The target is a DUF7683 domain-containing protein from Pseudomonas.

Target sequence: MKHKIMGVVDGDDFATYETTLGIDGEALAKIMNWSQKEDHLYDYELSAAQIEALEKACSIELPRNLLLFLTSSN

Starting nanobody binder, numbered sequentially: QLQLVESGGGLVQAGGSLRLSCTASGSAYYMGWFRQGPGKEREFVAVINLRFGNIYYVDSVKGRFTISRDNAKNTLYLQMNSLKSEDTAVYYCAADVGFNRPEFDYWGKGTRVTVSS

This is the structural model for those sequences.
Amino acid sequence: MKHKIMGVVDGDDFATYETTLGIDGEALAKIMNWSQKEDHLYDYELSAAQIEALEKACSIELPRNLLLFLTSSN
Amino acid sequence: QLQLVESGGGLVQAGGSLRLSCTASGSAYYMGWFRQGPGKEREFVAVINLRFGNIYYVDSVKGRFTISRDNAKNTLYLQMNSLKSEDTAVYYCAADVGFNRPEFDYWGKGTRVTVSS
């Protein structure tokens, strides 16, 4: 399973930013508060707290000038 | 009211291929394929997020089935390769116009796929 962060300028439907997360699924599920199998089908707009947690967990820097979404694919 | 029309079902021998089509009358956030085999509950097959392009398959079809779309024709495709008898089912196109949670509210009437040995 692949997890990506998609960044969108507020008011647009197109991503102008994309990065793949290097994170283990259990750690990601805790950050996202996922509890069900189908939770991977959704796109999730990230809160500021979730962005900070992902930056720490993945040792990355995420843009704050975009709306950020977590997406999943297999 | 979003309408979905499937086509492309038929009879095919095991190991063969079919391509299903689903034409939508409007926009959706998610589109996907479900199937219902004889005497079974309807099951998820594949979904595409039309906003970001991410795709998810059920494990039993991954590597054999490919979902894709033609935005100009507002059409979703399911390319089914290396078909097996357990793929025999009525295949339904489904769509969700709600963001954040795919609750597929719109369904086609289905197209029958029969895989013979």

All structures and binding outcomes here are computed predictions, not experimental measurements.

## Variant 1: position 30

The binder receives asparagine in place of Tyr30, which hydrogen-bonds to the backbone of target Asp43. The variant scores far below the starting design, which remains the baseline. No reliable bound structure emerges; in this setting, the shorter side chain may leave space that nothing else fills.

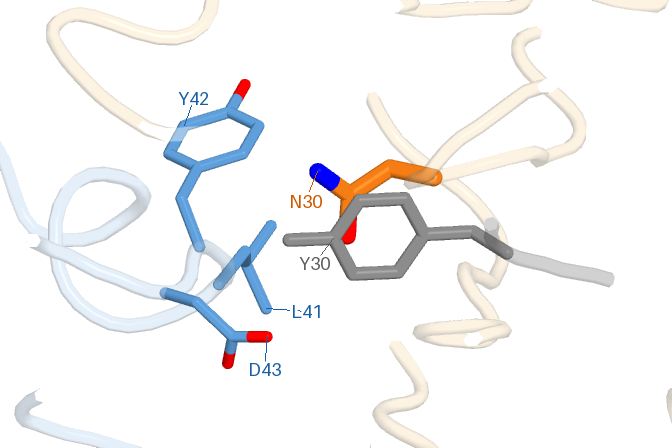
Asparagine in place of Tyr30 near target Leu41, Tyr42 and Asp43, with the old side chain gray, the new one orange and target residues blue. In every panel, a dashed line is a polar contact in that particular model; the description keeps to bonds found in a majority of the models.

## Variant 2: position 54

Proline goes in place of binder Asn54, which lies against target Thr71 and hydrogen-bonds to the Ser72 backbone. Computed binding goes down. The binder's placement is uncertain, but proline cannot donate a hydrogen bond and may distort the loop.

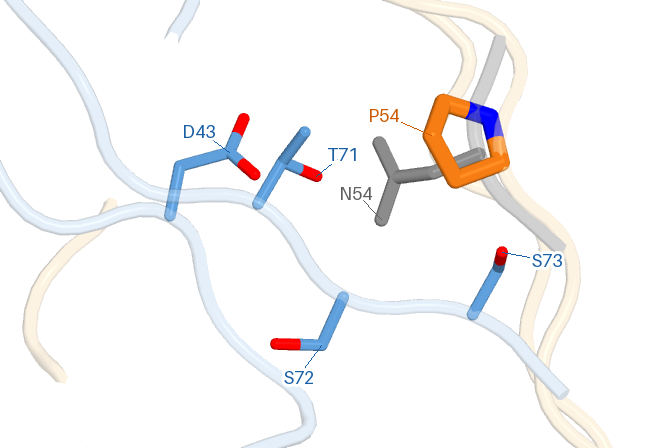
Proline in place of Asn54, near target Thr71, Ser72 and Ser73.

## Variant 3: position 52

This swap puts valine in place of binder Phe52, which touches target Met6, Val8, Asp43, Phe69 and Thr71. The variant is predicted to bind far more weakly. Its contacts cannot be assigned with confidence, though valine is probably too short to cover this largely hydrophobic patch.

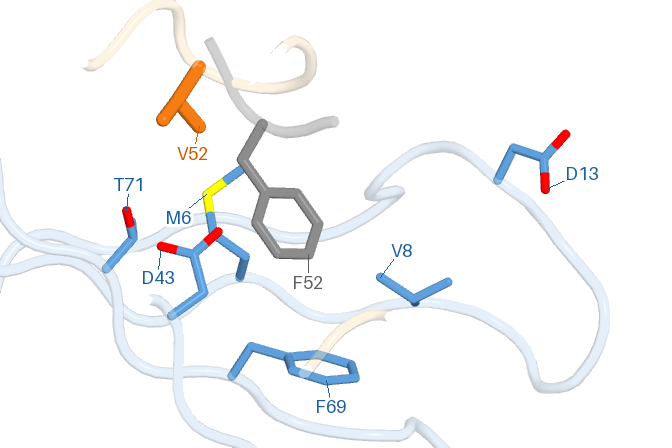
Valine in place of Phe52, near target Met6, Val8 and Phe69.

## Variant 4: position 52

Leucine is tried in place of binder Phe52, over the same target patch. It scores below the baseline. The complex is not reliably modelled; since leucine is also hydrophobic, the flat shape of the ring may matter.

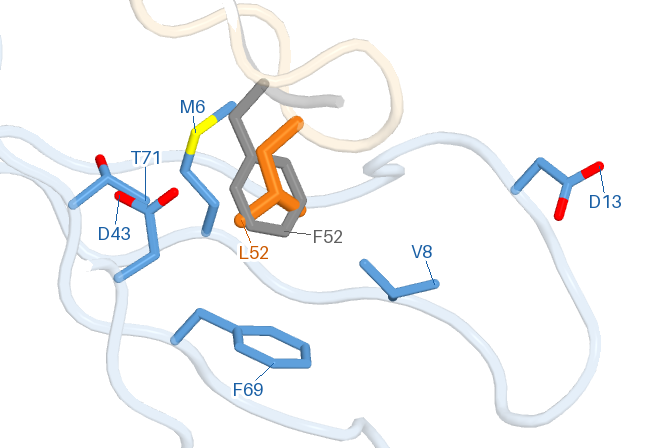
Leucine in place of Phe52, near target Met6, Val8 and Phe69.

## Variant 5: position 99

The binder takes isoleucine in place of Phe99, which rests on target Phe69. Computed binding is essentially unchanged, and the baseline keeps Phe99. Isoleucine makes no consistent target contact, suggesting that the ring contributes little at this stage.

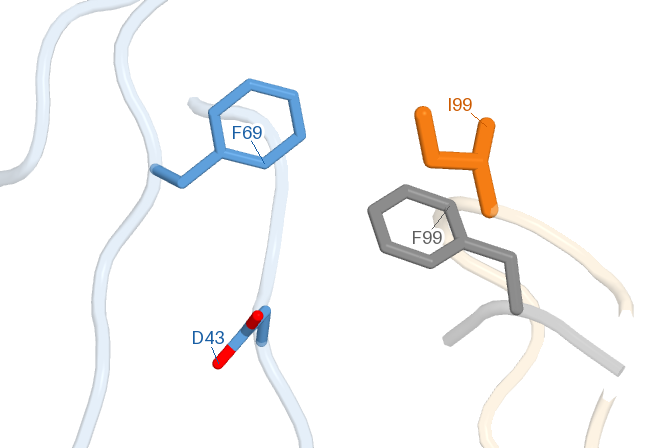
Isoleucine in place of Phe99, near target Asp43 and Phe69.

## Variant 6: position 49

Serine goes in place of binder Asn49, a hydrogen-bond partner of target Asp43. The variant is predicted to bind more tightly and becomes the baseline.

Serine keeps that bond. Binder Tyr30 now packs against target Asp43, and binder Asn54 against Ser73. Binder Phe52 and Arg101 lose contact with target Thr71 and Tyr42, respectively, and Asn54 loses its bond to Ser72. The smaller donor may let its neighbours settle better around the aspartate.

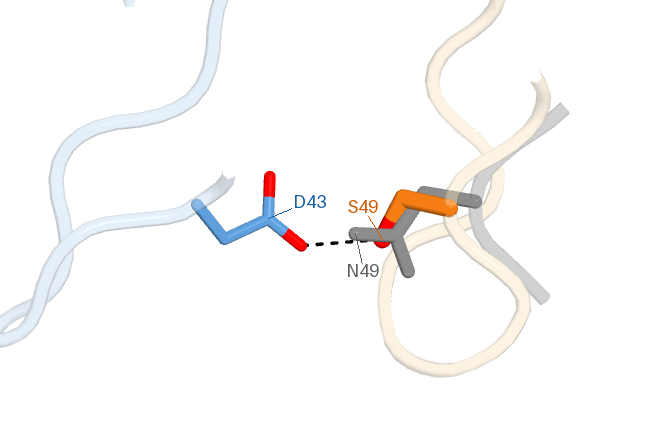
Serine in place of Asn49, beside target Asp43.

## Variant 7: position 52

This variant has tryptophan in place of binder Phe52, which now touches target Met6, Val8, Ala15, Asp43 and Phe69. It is inferior by the score. Tryptophan loses Val8 and Ala15 while retaining the others, so the larger ring appears to fit the patch less well.

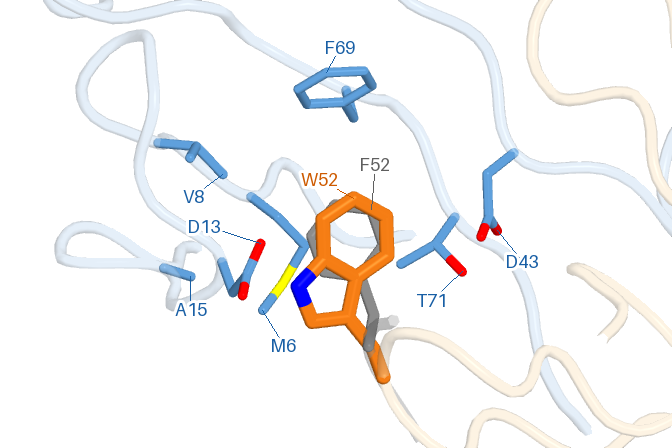
Tryptophan in place of Phe52, near target Met6, Val8, Ala15 and Phe69.

## Variant 8: position 55

Threonine is tried in place of binder Ile55, whose backbone hydrogen-bonds to that of target Asn74. Computed binding goes up, and the swap is carried forward.

The backbone bond persists. Binder Phe52 regains target Thr71, while binder Asn54 trades its Ser73 contact for hydrogen bonds to target Asp43 and the Ser72 backbone. The benefit is probably indirect, with threonine keeping a branched shape while exposing less hydrophobic surface.

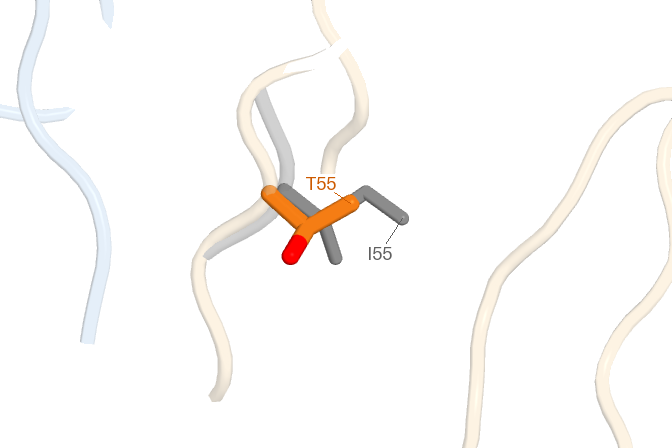
Threonine in place of Ile55, with no target residue near enough to draw.

## Variant 9: position 52

The binder receives histidine in place of Phe52, currently against target Met6, Val8, Asp43, Phe69 and Thr71. The variant scores far below the baseline. No dependable binding arrangement is found; a smaller, polar ring likely suits the hydrophobic surface poorly.

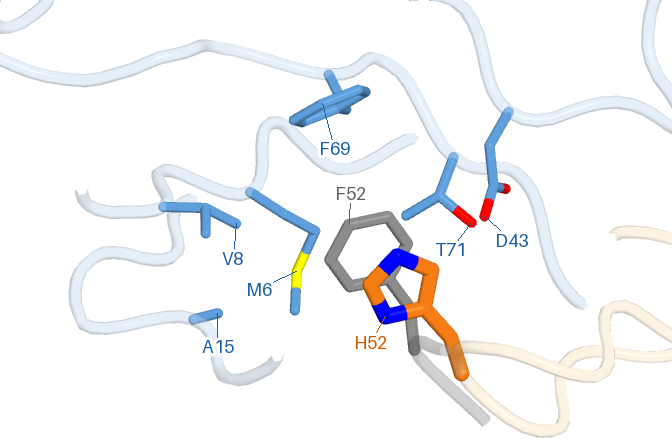
Histidine in place of Phe52, near target Met6, Val8 and Phe69.

## Variant 10: position 96

Arginine goes in place of binder Asp96, which has no persistent target contact. Computed binding goes down sharply. Arg96 lies against target Tyr42, and the backbone of binder Pro102 gains a hydrogen bond to the same residue. These added contacts do not explain the loss.

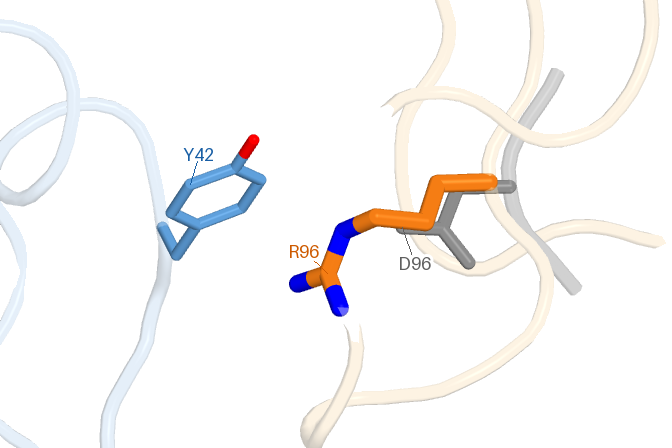
Arginine in place of Asp96, beside target Tyr42.

## Variant 11: position 52

This swap puts tyrosine in place of binder Phe52, on the patch around target Met6, Val8 and Phe69. The variant is predicted to bind much more weakly. Its bound geometry is uncertain, but the added hydroxyl may crowd the patch or be buried without a partner.

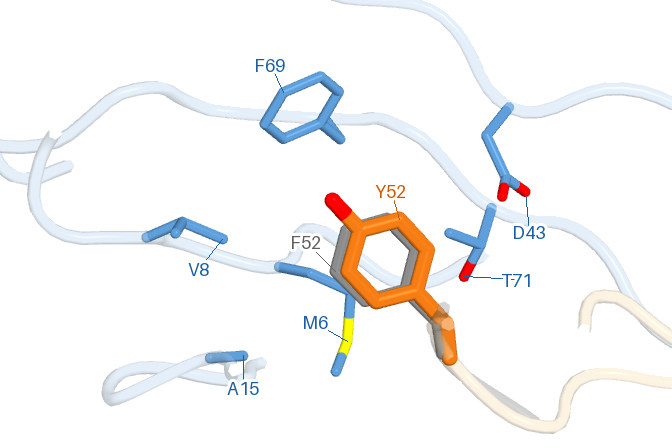
Tyrosine in place of Phe52, near target Met6, Val8 and Phe69.

## Variant 12: positions 52 and 103

The binder takes tyrosine in place of Phe52, on that same patch, and isoleucine in place of Glu103, which lacks a stable target contact. The pair is far inferior to the baseline by the score. Neither residue can be placed reliably. Tyrosine alone could account for the loss, and isoleucine does not rescue it.

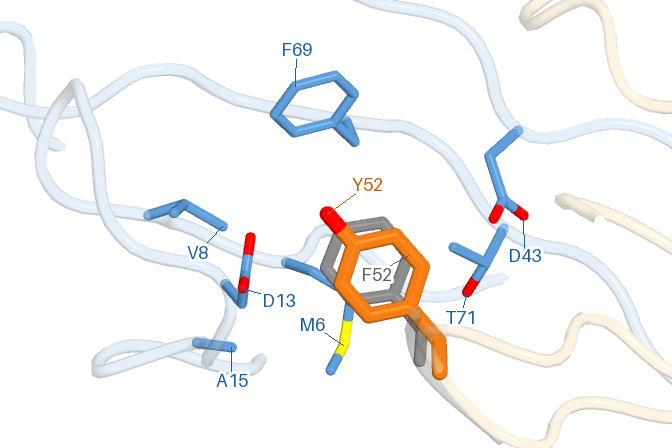
Tyrosine in place of Phe52, near target Met6, Val8, Asp13 and Phe69.

## Variant 13: position 54

Serine is tried in place of binder Asn54, which touches target Thr71 and hydrogen-bonds to Asp43 and the Ser72 backbone. The variant scores above the baseline and replaces it.

Ser54 hydrogen-bonds to target Thr71 and Ser73. The backbone of binder Thr55 also bonds to Ser73, while binder Tyr56 loses its contact there. A short hydroxyl side chain seems well matched to this polar target strand.

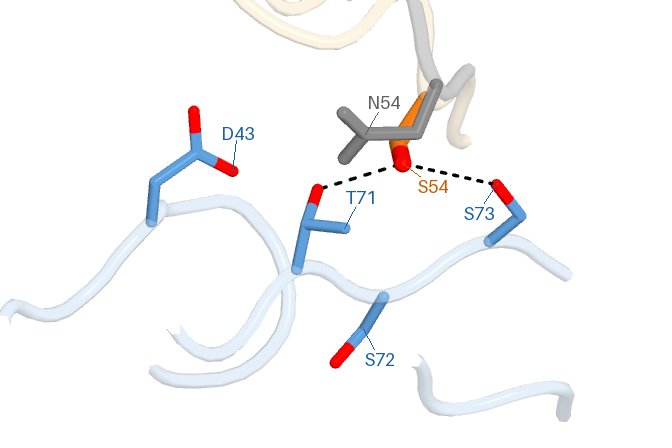
Serine in place of Asn54, near target Asp43, Thr71, Ser72 and Ser73.

## Variant 14: positions 30 and 96

The binder receives asparagine in place of Tyr30 and arginine in place of Asp96. Tyr30 touches target Tyr42 and Asp43 and bonds to the Asp43 backbone, whereas Asp96 has no regular target partner. Computed binding goes up, and both swaps enter the baseline.

Both new residues hydrogen-bond to the Asp43 backbone, and Arg96 rests on Tyr42. Binder Arg51, Phe52 and Tyr56 gain contacts with target Asp13, Ala15 and Ser73, respectively, while binder Thr55 loses its Ser73 bond.

Each swap alone scores far below an earlier baseline. Plausibly, the smaller asparagine makes room for arginine, which takes over the tyrosine's packing. The baselines differ, however, so intervening swaps may also contribute.

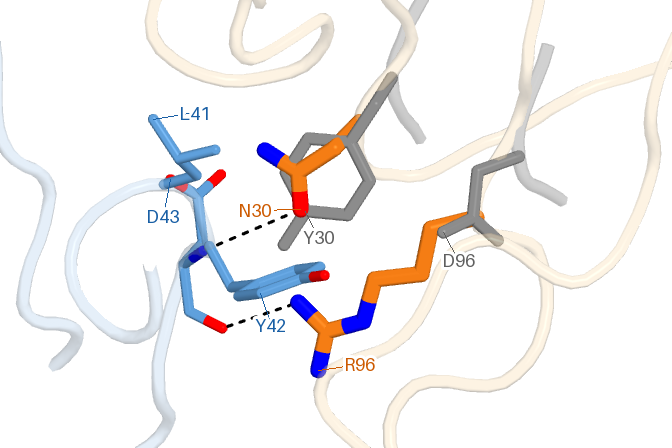
Asparagine in place of Tyr30 and arginine in place of Asp96, near target Leu41, Tyr42 and Asp43.

## Variant 15: position 103

Leucine goes in place of binder Glu103, which only grazes target Tyr42. The variant scores about level with the baseline and is not adopted. Leucine's contact is equally marginal, so this side chain probably matters little to the interface.

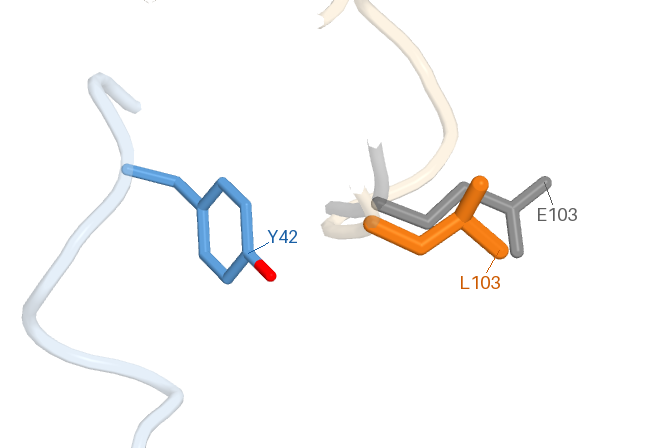
Leucine in place of Glu103, near target Tyr42.

## Variant 16: positions 51 and 104

The binder takes glutamate in place of Arg51, which touches target Asp13, and valine in place of Phe104, which touches target Tyr42. The variant is predicted to bind more weakly, and the baseline stands.

Both contacts become faint, and target Tyr42 gains contact with binder Asn30 but loses binder Pro102. Repulsion between glutamate and Asp13, lost aromatic packing, or both could be responsible; the swaps are not tested separately.

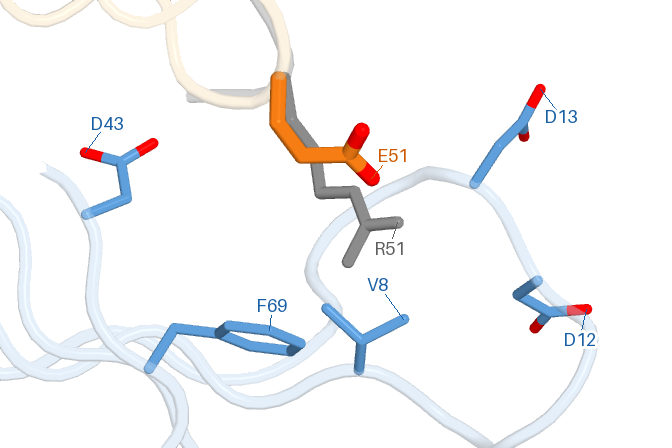
Glutamate in place of Arg51, near target Val8, Asp12 and Asp13.

## What the predictions favor

The best design is variant 14, which carries Asn30, Ser49, Ser54, Thr55 and Arg96. It scores far above the start, and its interface is modelled with confidence.

Final sequence: QLQLVESGGGLVQAGGSLRLSCTASGSAYNMGWFRQGPGKEREFVAVISLRFGSTYYVDSVKGRFTISRDNAKNTLYLQMNSLKSEDTAVYYCAARVGFNRPEFDYWGKGTRVTVSS

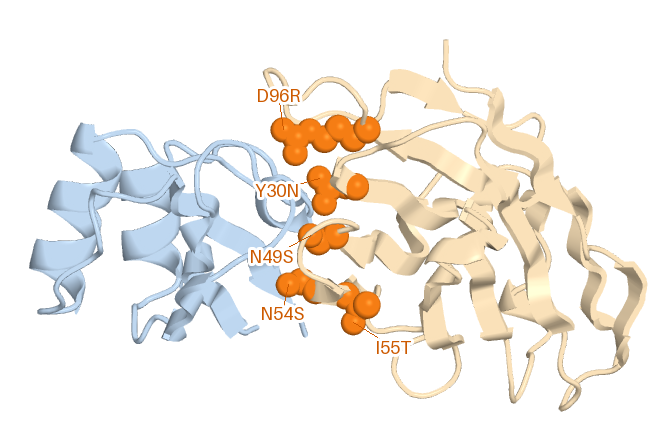
The final complex, with the target pale blue, the binder pale orange and side chains that differ from the start as orange spheres.

The predictions favor phenylalanine at binder position 52, covering the target's strand surface at Met6, Val8 and Phe69. Around the target loop at Tyr42 and Asp43, they favor a small hydrogen-bond donor at binder position 49, and Asn30 paired with Arg96.

Along target Thr71 to Asn74, small hydroxyl residues are preferred at binder positions 54 and 55, with the backbones of Thr55 and Tyr57 holding Asn74. Binder Phe44, Val47 and Tyr56 pack around target Leu41, though no swap tests them. Positions 99 and 103 each tolerate an aliphatic swap, but Phe99 touches more of the target in the final design than when tested.

The predictions argue against aliphatic, polar or larger side chains at binder position 52, proline at 54, either swap at 30 or 96 without its partner, and glutamate at 51 combined with valine at 104.